This site on a type III secretion system effector protein from Pseudomonadota poses a mixed chemical problem. A helix and a neighboring strand present hydrophobic side chains and backbone groups available for hydrogen bonding, with charged residues close by. A binder has to cover the greasy surface while leaving those polar groups with either a partner or access to water. Plausible as they may look, all the structures and binding effects below are computed predictions, and none has been measured.

Target: MDVDMDACVVINLAQDGFDSIGTHGLSSCVCICAKGKNPRGHDILGLLHYPGIQDAQDALSEIRDDMREEGVRKPDIFLVGGMISNQDELGSFEIERDLLALGHDFNIVGAKLHPSMSDRNGEENAINLVMTADGIYYYKSW

Starting minibinder: GLSELTVTTNREDLSDDEKREYERLAKKFTRSFEGFTVTEVFQAIAKDDDLWDDAATLINNFRVTIEIRPARR

Backbone model:
């Protein structure tokens, strides 16, 4: 299941015919990943490709509420990506700080900020992300 | 549960002086969170301007990845 920029998708791994959820083109965006089990013990995965347009609390509330609609009352949240830079006019620096500040309220249990793939030229390129029941995996766009 | 915070740089072109400064800053930053839970690390980075500035310096000068996760034991 592929999640477009500024979209939020939740899947039930036992019922929806997908074994993974993923997204493309994480550079200045943060991927908000959600995981939990419904009352029947099904693994529920959520993913929001967050570009920072809406407030951090609204973004975290959206994926939390979508996970709750699927029966997960307290999803585990993990953050991947983002850019901490005082040169970013879009204010991603403050957006990332705002997400971290909400870590207790939204059960953020881990983060990998500014993930980079080694390359020969030292280029910081967009990464792609896939989440399964077993973990979160990253790879280069090309 | 305690946390594990790791800092890695993706710069392969560091001079000896730059490498020494990176190692000093990364070690100082990581030690600031010794004994913290994941939630406490997030609160400290988000609310302490000095720690936030230290993170920003590492990212801007050394293009670091910062990973925070629960410690394994």

In the starting model, binder helices 2 and 3 lie against the target helix carrying F93, R97 and L100, while binder strand 2 pairs with target A111 and L113. The binder ends at position 73, so any higher number belongs to the target. Each trial is compared with the reference, meaning the best design so far, initially the starting sequence.

## Trial 1: A46S/I59N/T65I

With A46S/I59N/T65I, predicted binding stays about level. S46 keeps alanine's contacts with target R97, L100 and A101. N59 leaves target H114 to touch P115 and hydrogen bond to the I84 backbone, while I65 loses threonine's hydrogen bond to the H114 backbone. Gains and losses may cancel, and the reference is unchanged.

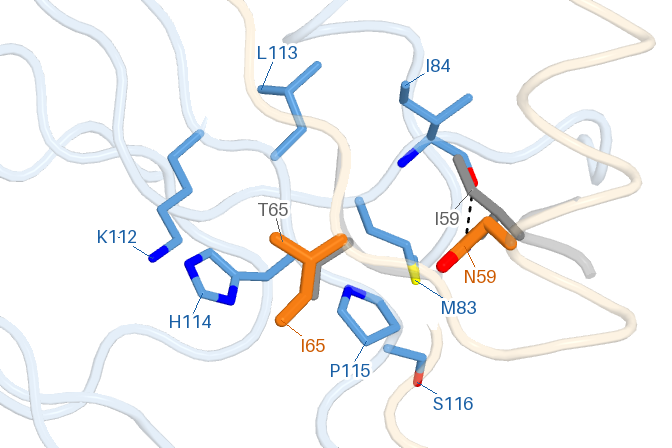
T65I and I59N near target I84, K112, H114 and P115, with old side chains in gray, new ones in orange and target residues in blue. Throughout, dashed lines are the polar contacts of just the one model drawn; some don't hold up in repeat predictions, and the text doesn't count them.

## Trial 2: E12D/R63Y

E12D/R63Y has essentially no computed effect. Loop position 12 has no lasting target contact with either acid. In another loop, R63 only grazes target G122, whereas Y63 hydrogen bonds to N86 and rests against M117. These extra contacts bring no clear benefit, and neither replacement is kept.

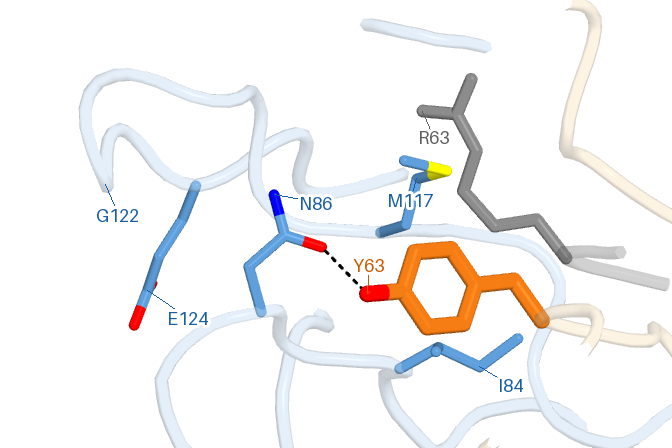
R63Y with target N86, M117 and G122.

## Trial 3: F42W/I68K

The model suggests that F42W/I68K greatly loosens binding, and it cannot place this variant reliably. In the reference, F42 on helix 2 nestles among target L100, I108, G110 and A111, and I68 pairs with A111 through its backbone. Tryptophan may be too large, or lysine's charge unwelcome nearby, but the two cannot be separated. The reference stands.

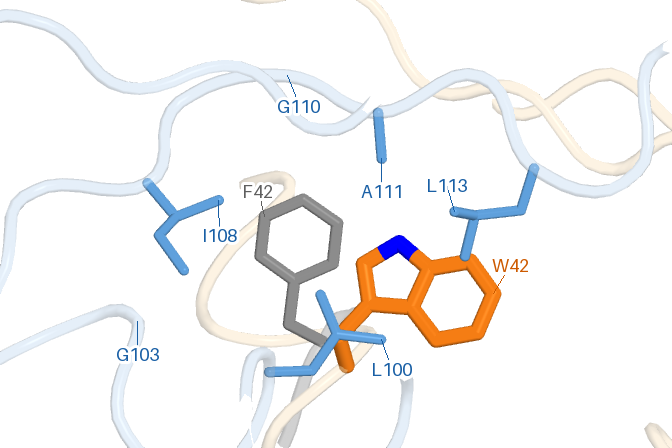
F42W with target L100, I108, G110 and A111.

## Trial 4: Q43V/P70A

Upon Q43V/P70A, the complex is predicted to form less readily. Q43 on helix 2 hydrogen bonds to the backbone of target A101, which a valine side chain cannot do, and V43 merely brushes L100. Strand position 70 hardly reaches target V109 either way. The cost could lie in the lost bond or in removing proline's backbone constraint. Both replacements are dropped.

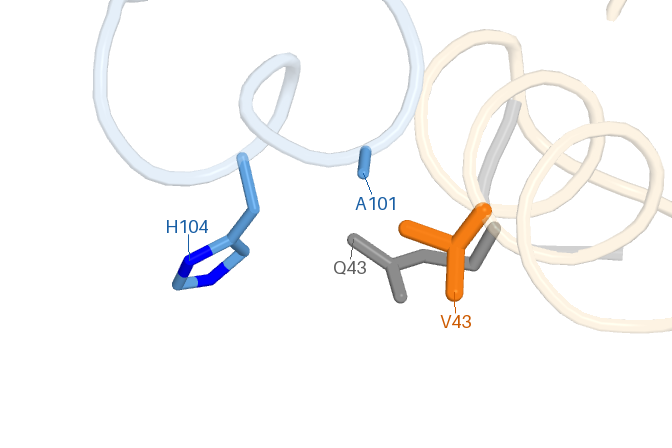
Q43V beside target A101 and H104.

## Trial 5: I59F/T65L

The effect of I59F/T65L is reduced target engagement in the model, so the reference stays. On helix 3, F59 adds target I84 and F93 to the existing H114 contact. On the strand, L65 loses both packing and a hydrogen bond with H114. Trial 1 lost that bond without a net penalty, so the lost packing or the bulk of F59 may matter too.

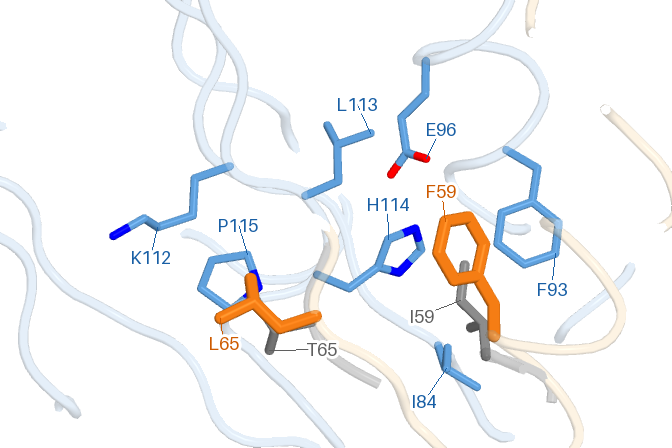
T65L and I59F with target I84, F93, K112, H114 and P115.

## Trial 6: D48E/E67R

Given D48E/E67R, predicted binding drops sharply. Loop residue 48 remains at the fringe of target R97. On strand 2, E67 lies against target K112, and arginine puts a positive charge beside that lysine. Repulsion is a reasonable inference, and the pair is discarded.

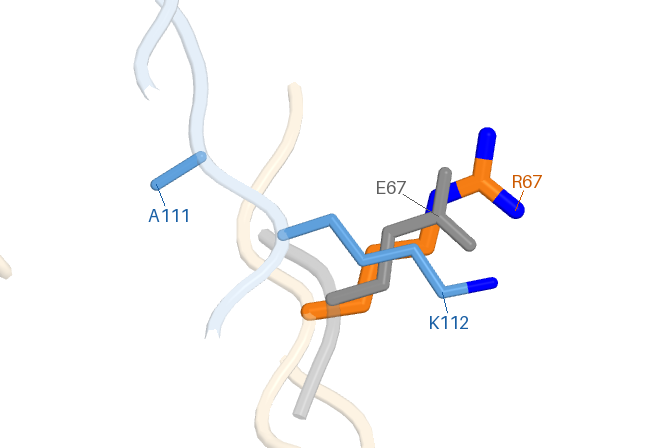
E67R next to target A111 and K112.

## Trial 7: D48M/E67I

D48M/E67I is computed to be strongly unfavorable and is not kept. M48 loses the faint contact with target R97, while I67 still lies against K112 but has no charge. Read with trial 6, this suggests that K112 wants an acidic neighbor and that avoiding repulsion is insufficient, although position 48 changes in both trials.

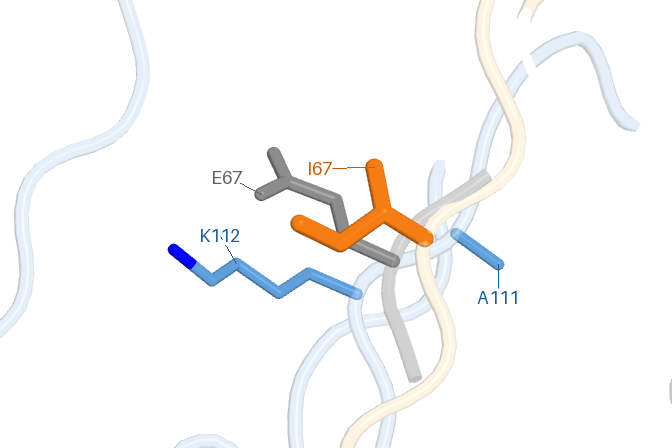
E67I next to target A111 and K112.

## Trial 8: F33L/A55Y

The modeled complex suggests that F33L/A55Y tightens binding. Position 33 on helix 1 makes no persistent target contact before or after. Neither does A55 on helix 3, but tyrosine reaches target F93 and L113 and hydrogen bonds to E96. A ring with a polar tip suits this mixed surface and probably explains the gain, though it is not tested alone. Both replacements enter the reference.

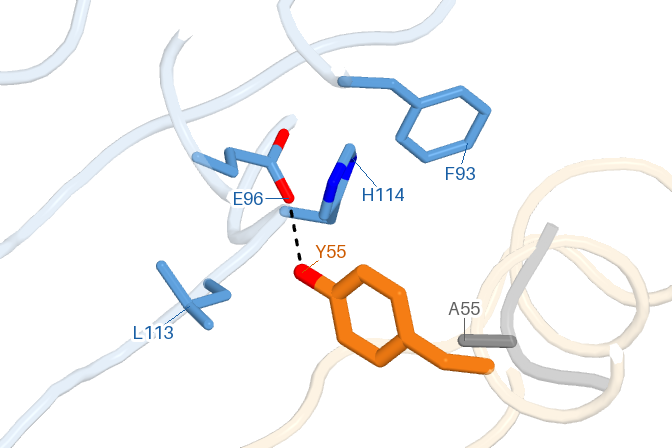
A55Y among target F93, E96, L113 and H114.

## Trial 9: V64Y/E67Y

With V64Y/E67Y, the complex is expected to form much less readily. Strand position 64 only skims the target with either side chain. In the current reference, E67 forms a salt bridge with target K112, and Y67 keeps the contact without the charge pairing. That again points to the carboxylate, and the reference holds.

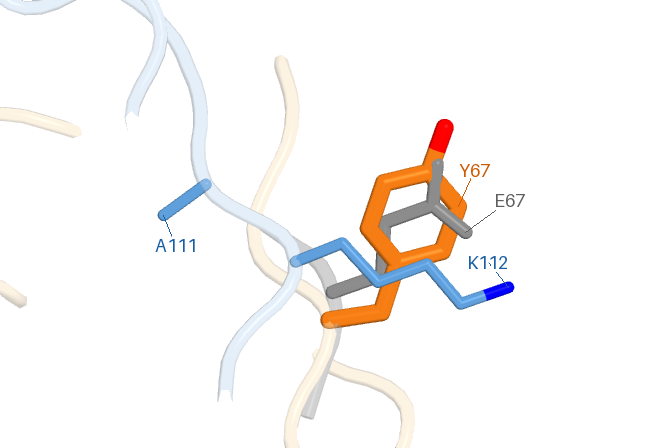
E67Y next to target A111 and K112.

## Trial 10: N60M/I68V

N60M/I68V leaves modeled engagement comparable to the reference, which is retained. M60 on helix 3 touches target F93 just as asparagine does. V68 preserves the backbone hydrogen bond with target A111, as one might expect when one beta-branched, strand-friendly residue replaces another.

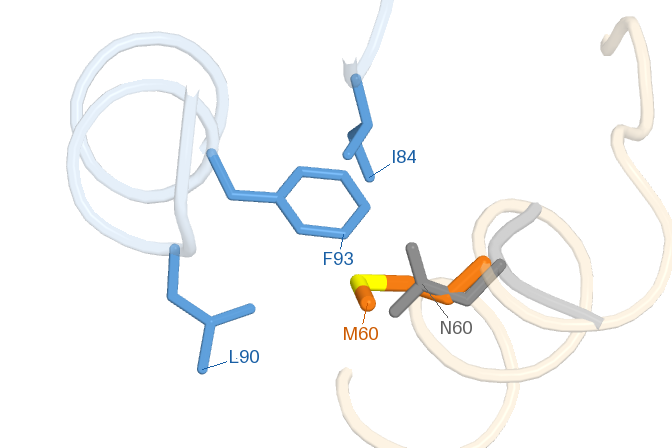
N60M with target I84, L90 and F93.

## Trial 11: F42H/I59F

With F42H/I59F, predicted binding falls steeply. H42 hydrogen bonds to the backbone of target I108 but loses A111, and burying a polar ring beside L100 may cost more than that bond repays. F59 adds target I84 and M117, while binder Y55 loses L113 and N60 loses F93, possibly through crowding. Either replacement could be responsible, and neither is kept.

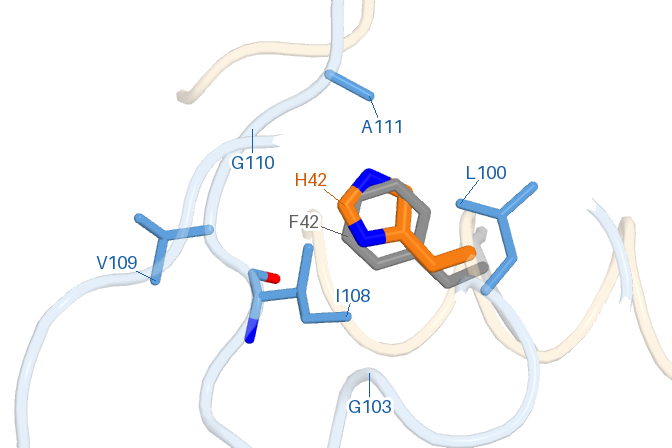
F42H among target L100, I108, G110 and A111.

## Trial 12: V38A/F42D

V38A/F42D is predicted to be highly unfavorable, with no trustworthy bound arrangement. Alanine trims a helix 2 side chain that covers target V109 in the reference. Aspartate offers a charge to the hydrophobic patch at target L100 and I108, where shedding its water would likely be expensive. The reference is unchanged.

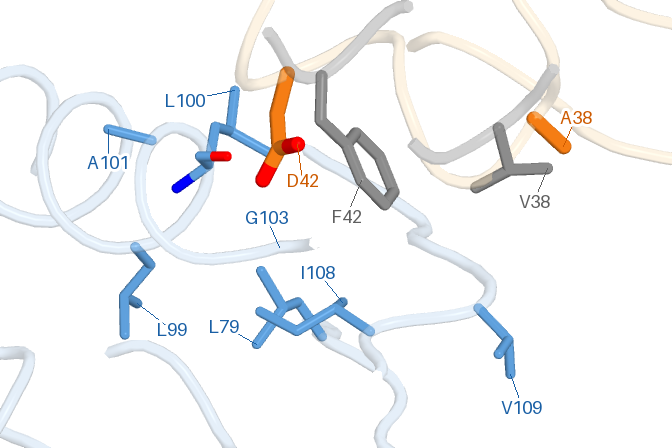
F42D and V38A, overlaid on the reference pose, near target L100, I108 and V109.

## Trial 13: F42M/Q43V

The model indicates that F42M/Q43V strengthens binding, and this becomes the reference. M42 gives up target A111 but keeps L100, I108 and G110, consistent with a flexible hydrophobic chain fitting the patch. V43 now sits against target G103 and H104, and binder T39 gains a hydrogen bond to H104.

Q43V also appeared in the losing pair of trial 4. Here it has a different partner, and the glutamine it replaces only grazes the target, so there may be less to lose.

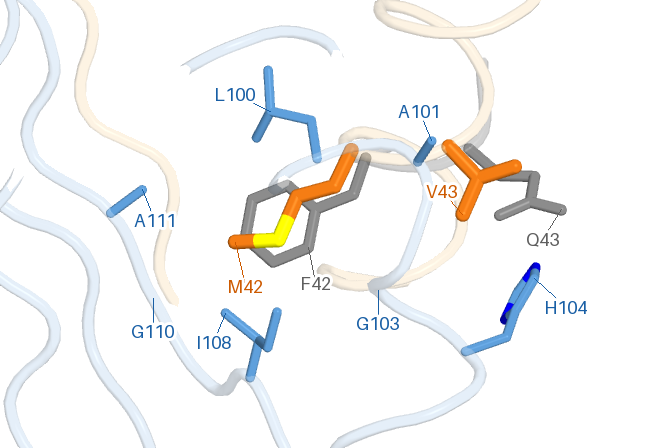
F42M and Q43V with target L100, G103, H104 and I108.

## Trial 14: E23R/T39G/N60K

Upon E23R/T39G/N60K, the complex is predicted to form more readily, and all three are carried forward. Position 23 on helix 1 stays out of steady contact. G39 gives up threonine's hydrogen bond to target H104, while neighboring binder E40 gains contact with that histidine. K60 reaches target I84 as well as F93, perhaps using its long aliphatic stem. No single replacement can be credited.

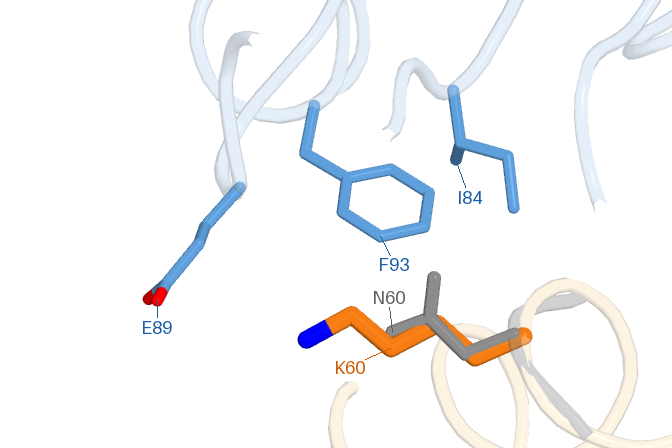
N60K with target I84, E89 and F93.

## Trial 15: A46F/V64A/E67I

A46F/V64A/E67I greatly reduces computed engagement, so the reference stays. F46 on helix 2 touches the same target residues as alanine, and position 64 remains marginal. I67 removes the salt bridge to target K112, the likeliest cause given trials 6, 7 and 9, though a cost from the bulk of F46 cannot be excluded.

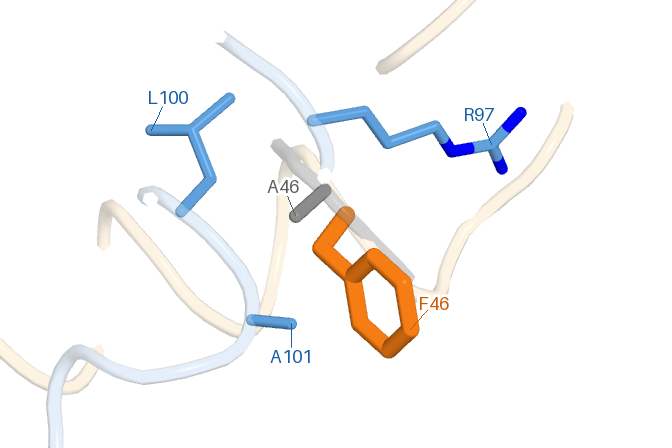
A46F against target R97, L100 and A101.

## Trial 16: K60Q/R63K

Given K60Q/R63K, predicted binding holds roughly steady, and the reference is kept. Q60 retains target I84 and F93, suggesting that a positive charge is unnecessary there. K63 trades arginine's packing against target I84 and S118 for glancing contacts. As in trial 2, this loop position appears tolerant.

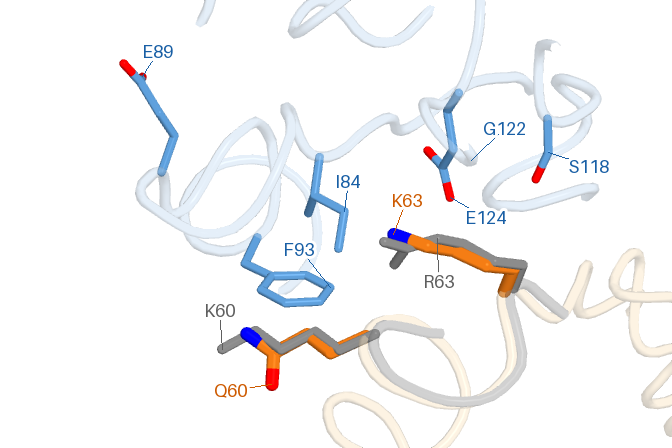
R63K and K60Q near target I84, F93, S118 and E124.

## Trial 17: E40Y/A46I

E40Y/A46I comes out strongly unfavorable in the prediction and is dropped. Y40 contacts target H104 as glutamate does. I46 loses target A101 and the backbone hydrogen bond to R97, and the salt bridge from binder D49 to R97 also disappears. A branched side chain may hold the helices apart where alanine lets them approach closely.

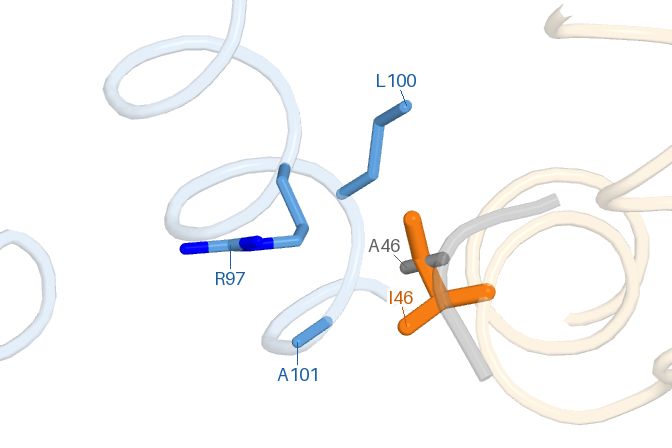
A46I against target R97, L100 and A101.

## Trial 18: A46L/W52Y

The modeled complex suggests that A46L/W52Y loosens binding severely, so neither is adopted. L46 loses target L100, A101 and the hydrogen bond to R97, while binder V43 comes away from G103 and H104. On helix 3, the smaller Y52 keeps target F93 but loses R97. Crowding at position 46 is again plausible, though losing the tryptophan may contribute.

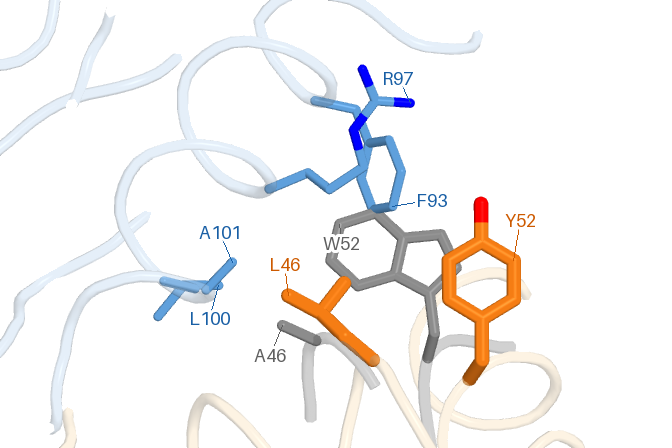
A46L and W52Y with target F93, R97, L100 and A101.

## The resulting design and what the target favors

The best design is the one from trial 14. It carries E23R/F33L/T39G/F42M/Q43V/A55Y/N60K and is predicted to bind far better than the start, with a confidently modeled interface.

Final sequence: GLSELTVTTNREDLSDDEKREYRRLAKKFTRSLEGFTVGEVMVAIAKDDDLWDDYATLIKNFRVTIEIRPARR

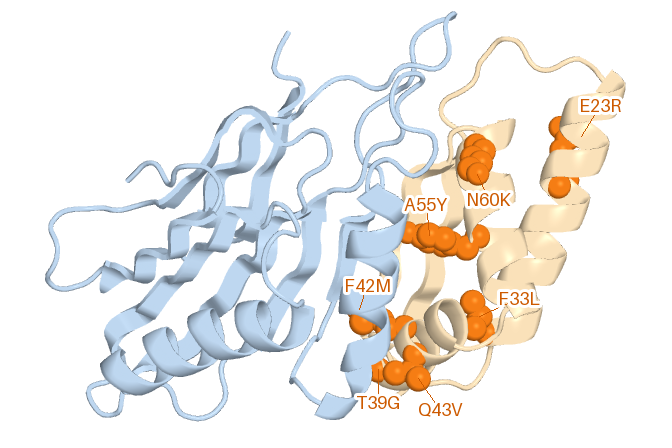
The whole final complex, with the target in pale blue, the binder in pale orange and side chains that differ from the start as orange spheres.

Along the target strand, the predictions favor backbone pairing from binder positions 66 and 68, with an acid at 67 facing K112. On binder helix 2, they favor methionine or phenylalanine at 42 against target L100 and I108, valine at 43 when paired with that methionine, and a small residue at 46. On helix 3, the favored design holds target R97 with D49 and W52, spans F93, L113 and E96 with Y55, and covers I84 and F93 with I59 and a long side chain at 60.

The predictions argue against removing the charge at binder position 67, putting aspartate, histidine or tryptophan at 42, adding bulk at 46, or using phenylalanine at 59. Each warning rests on combined replacements, so the recurring patterns at 42, 46 and 67 deserve the most weight. Extra contacts alone are a poor guide, as Y63 and F59 illustrate, and the models appear to favor side chains whose size and charge match the surface they face.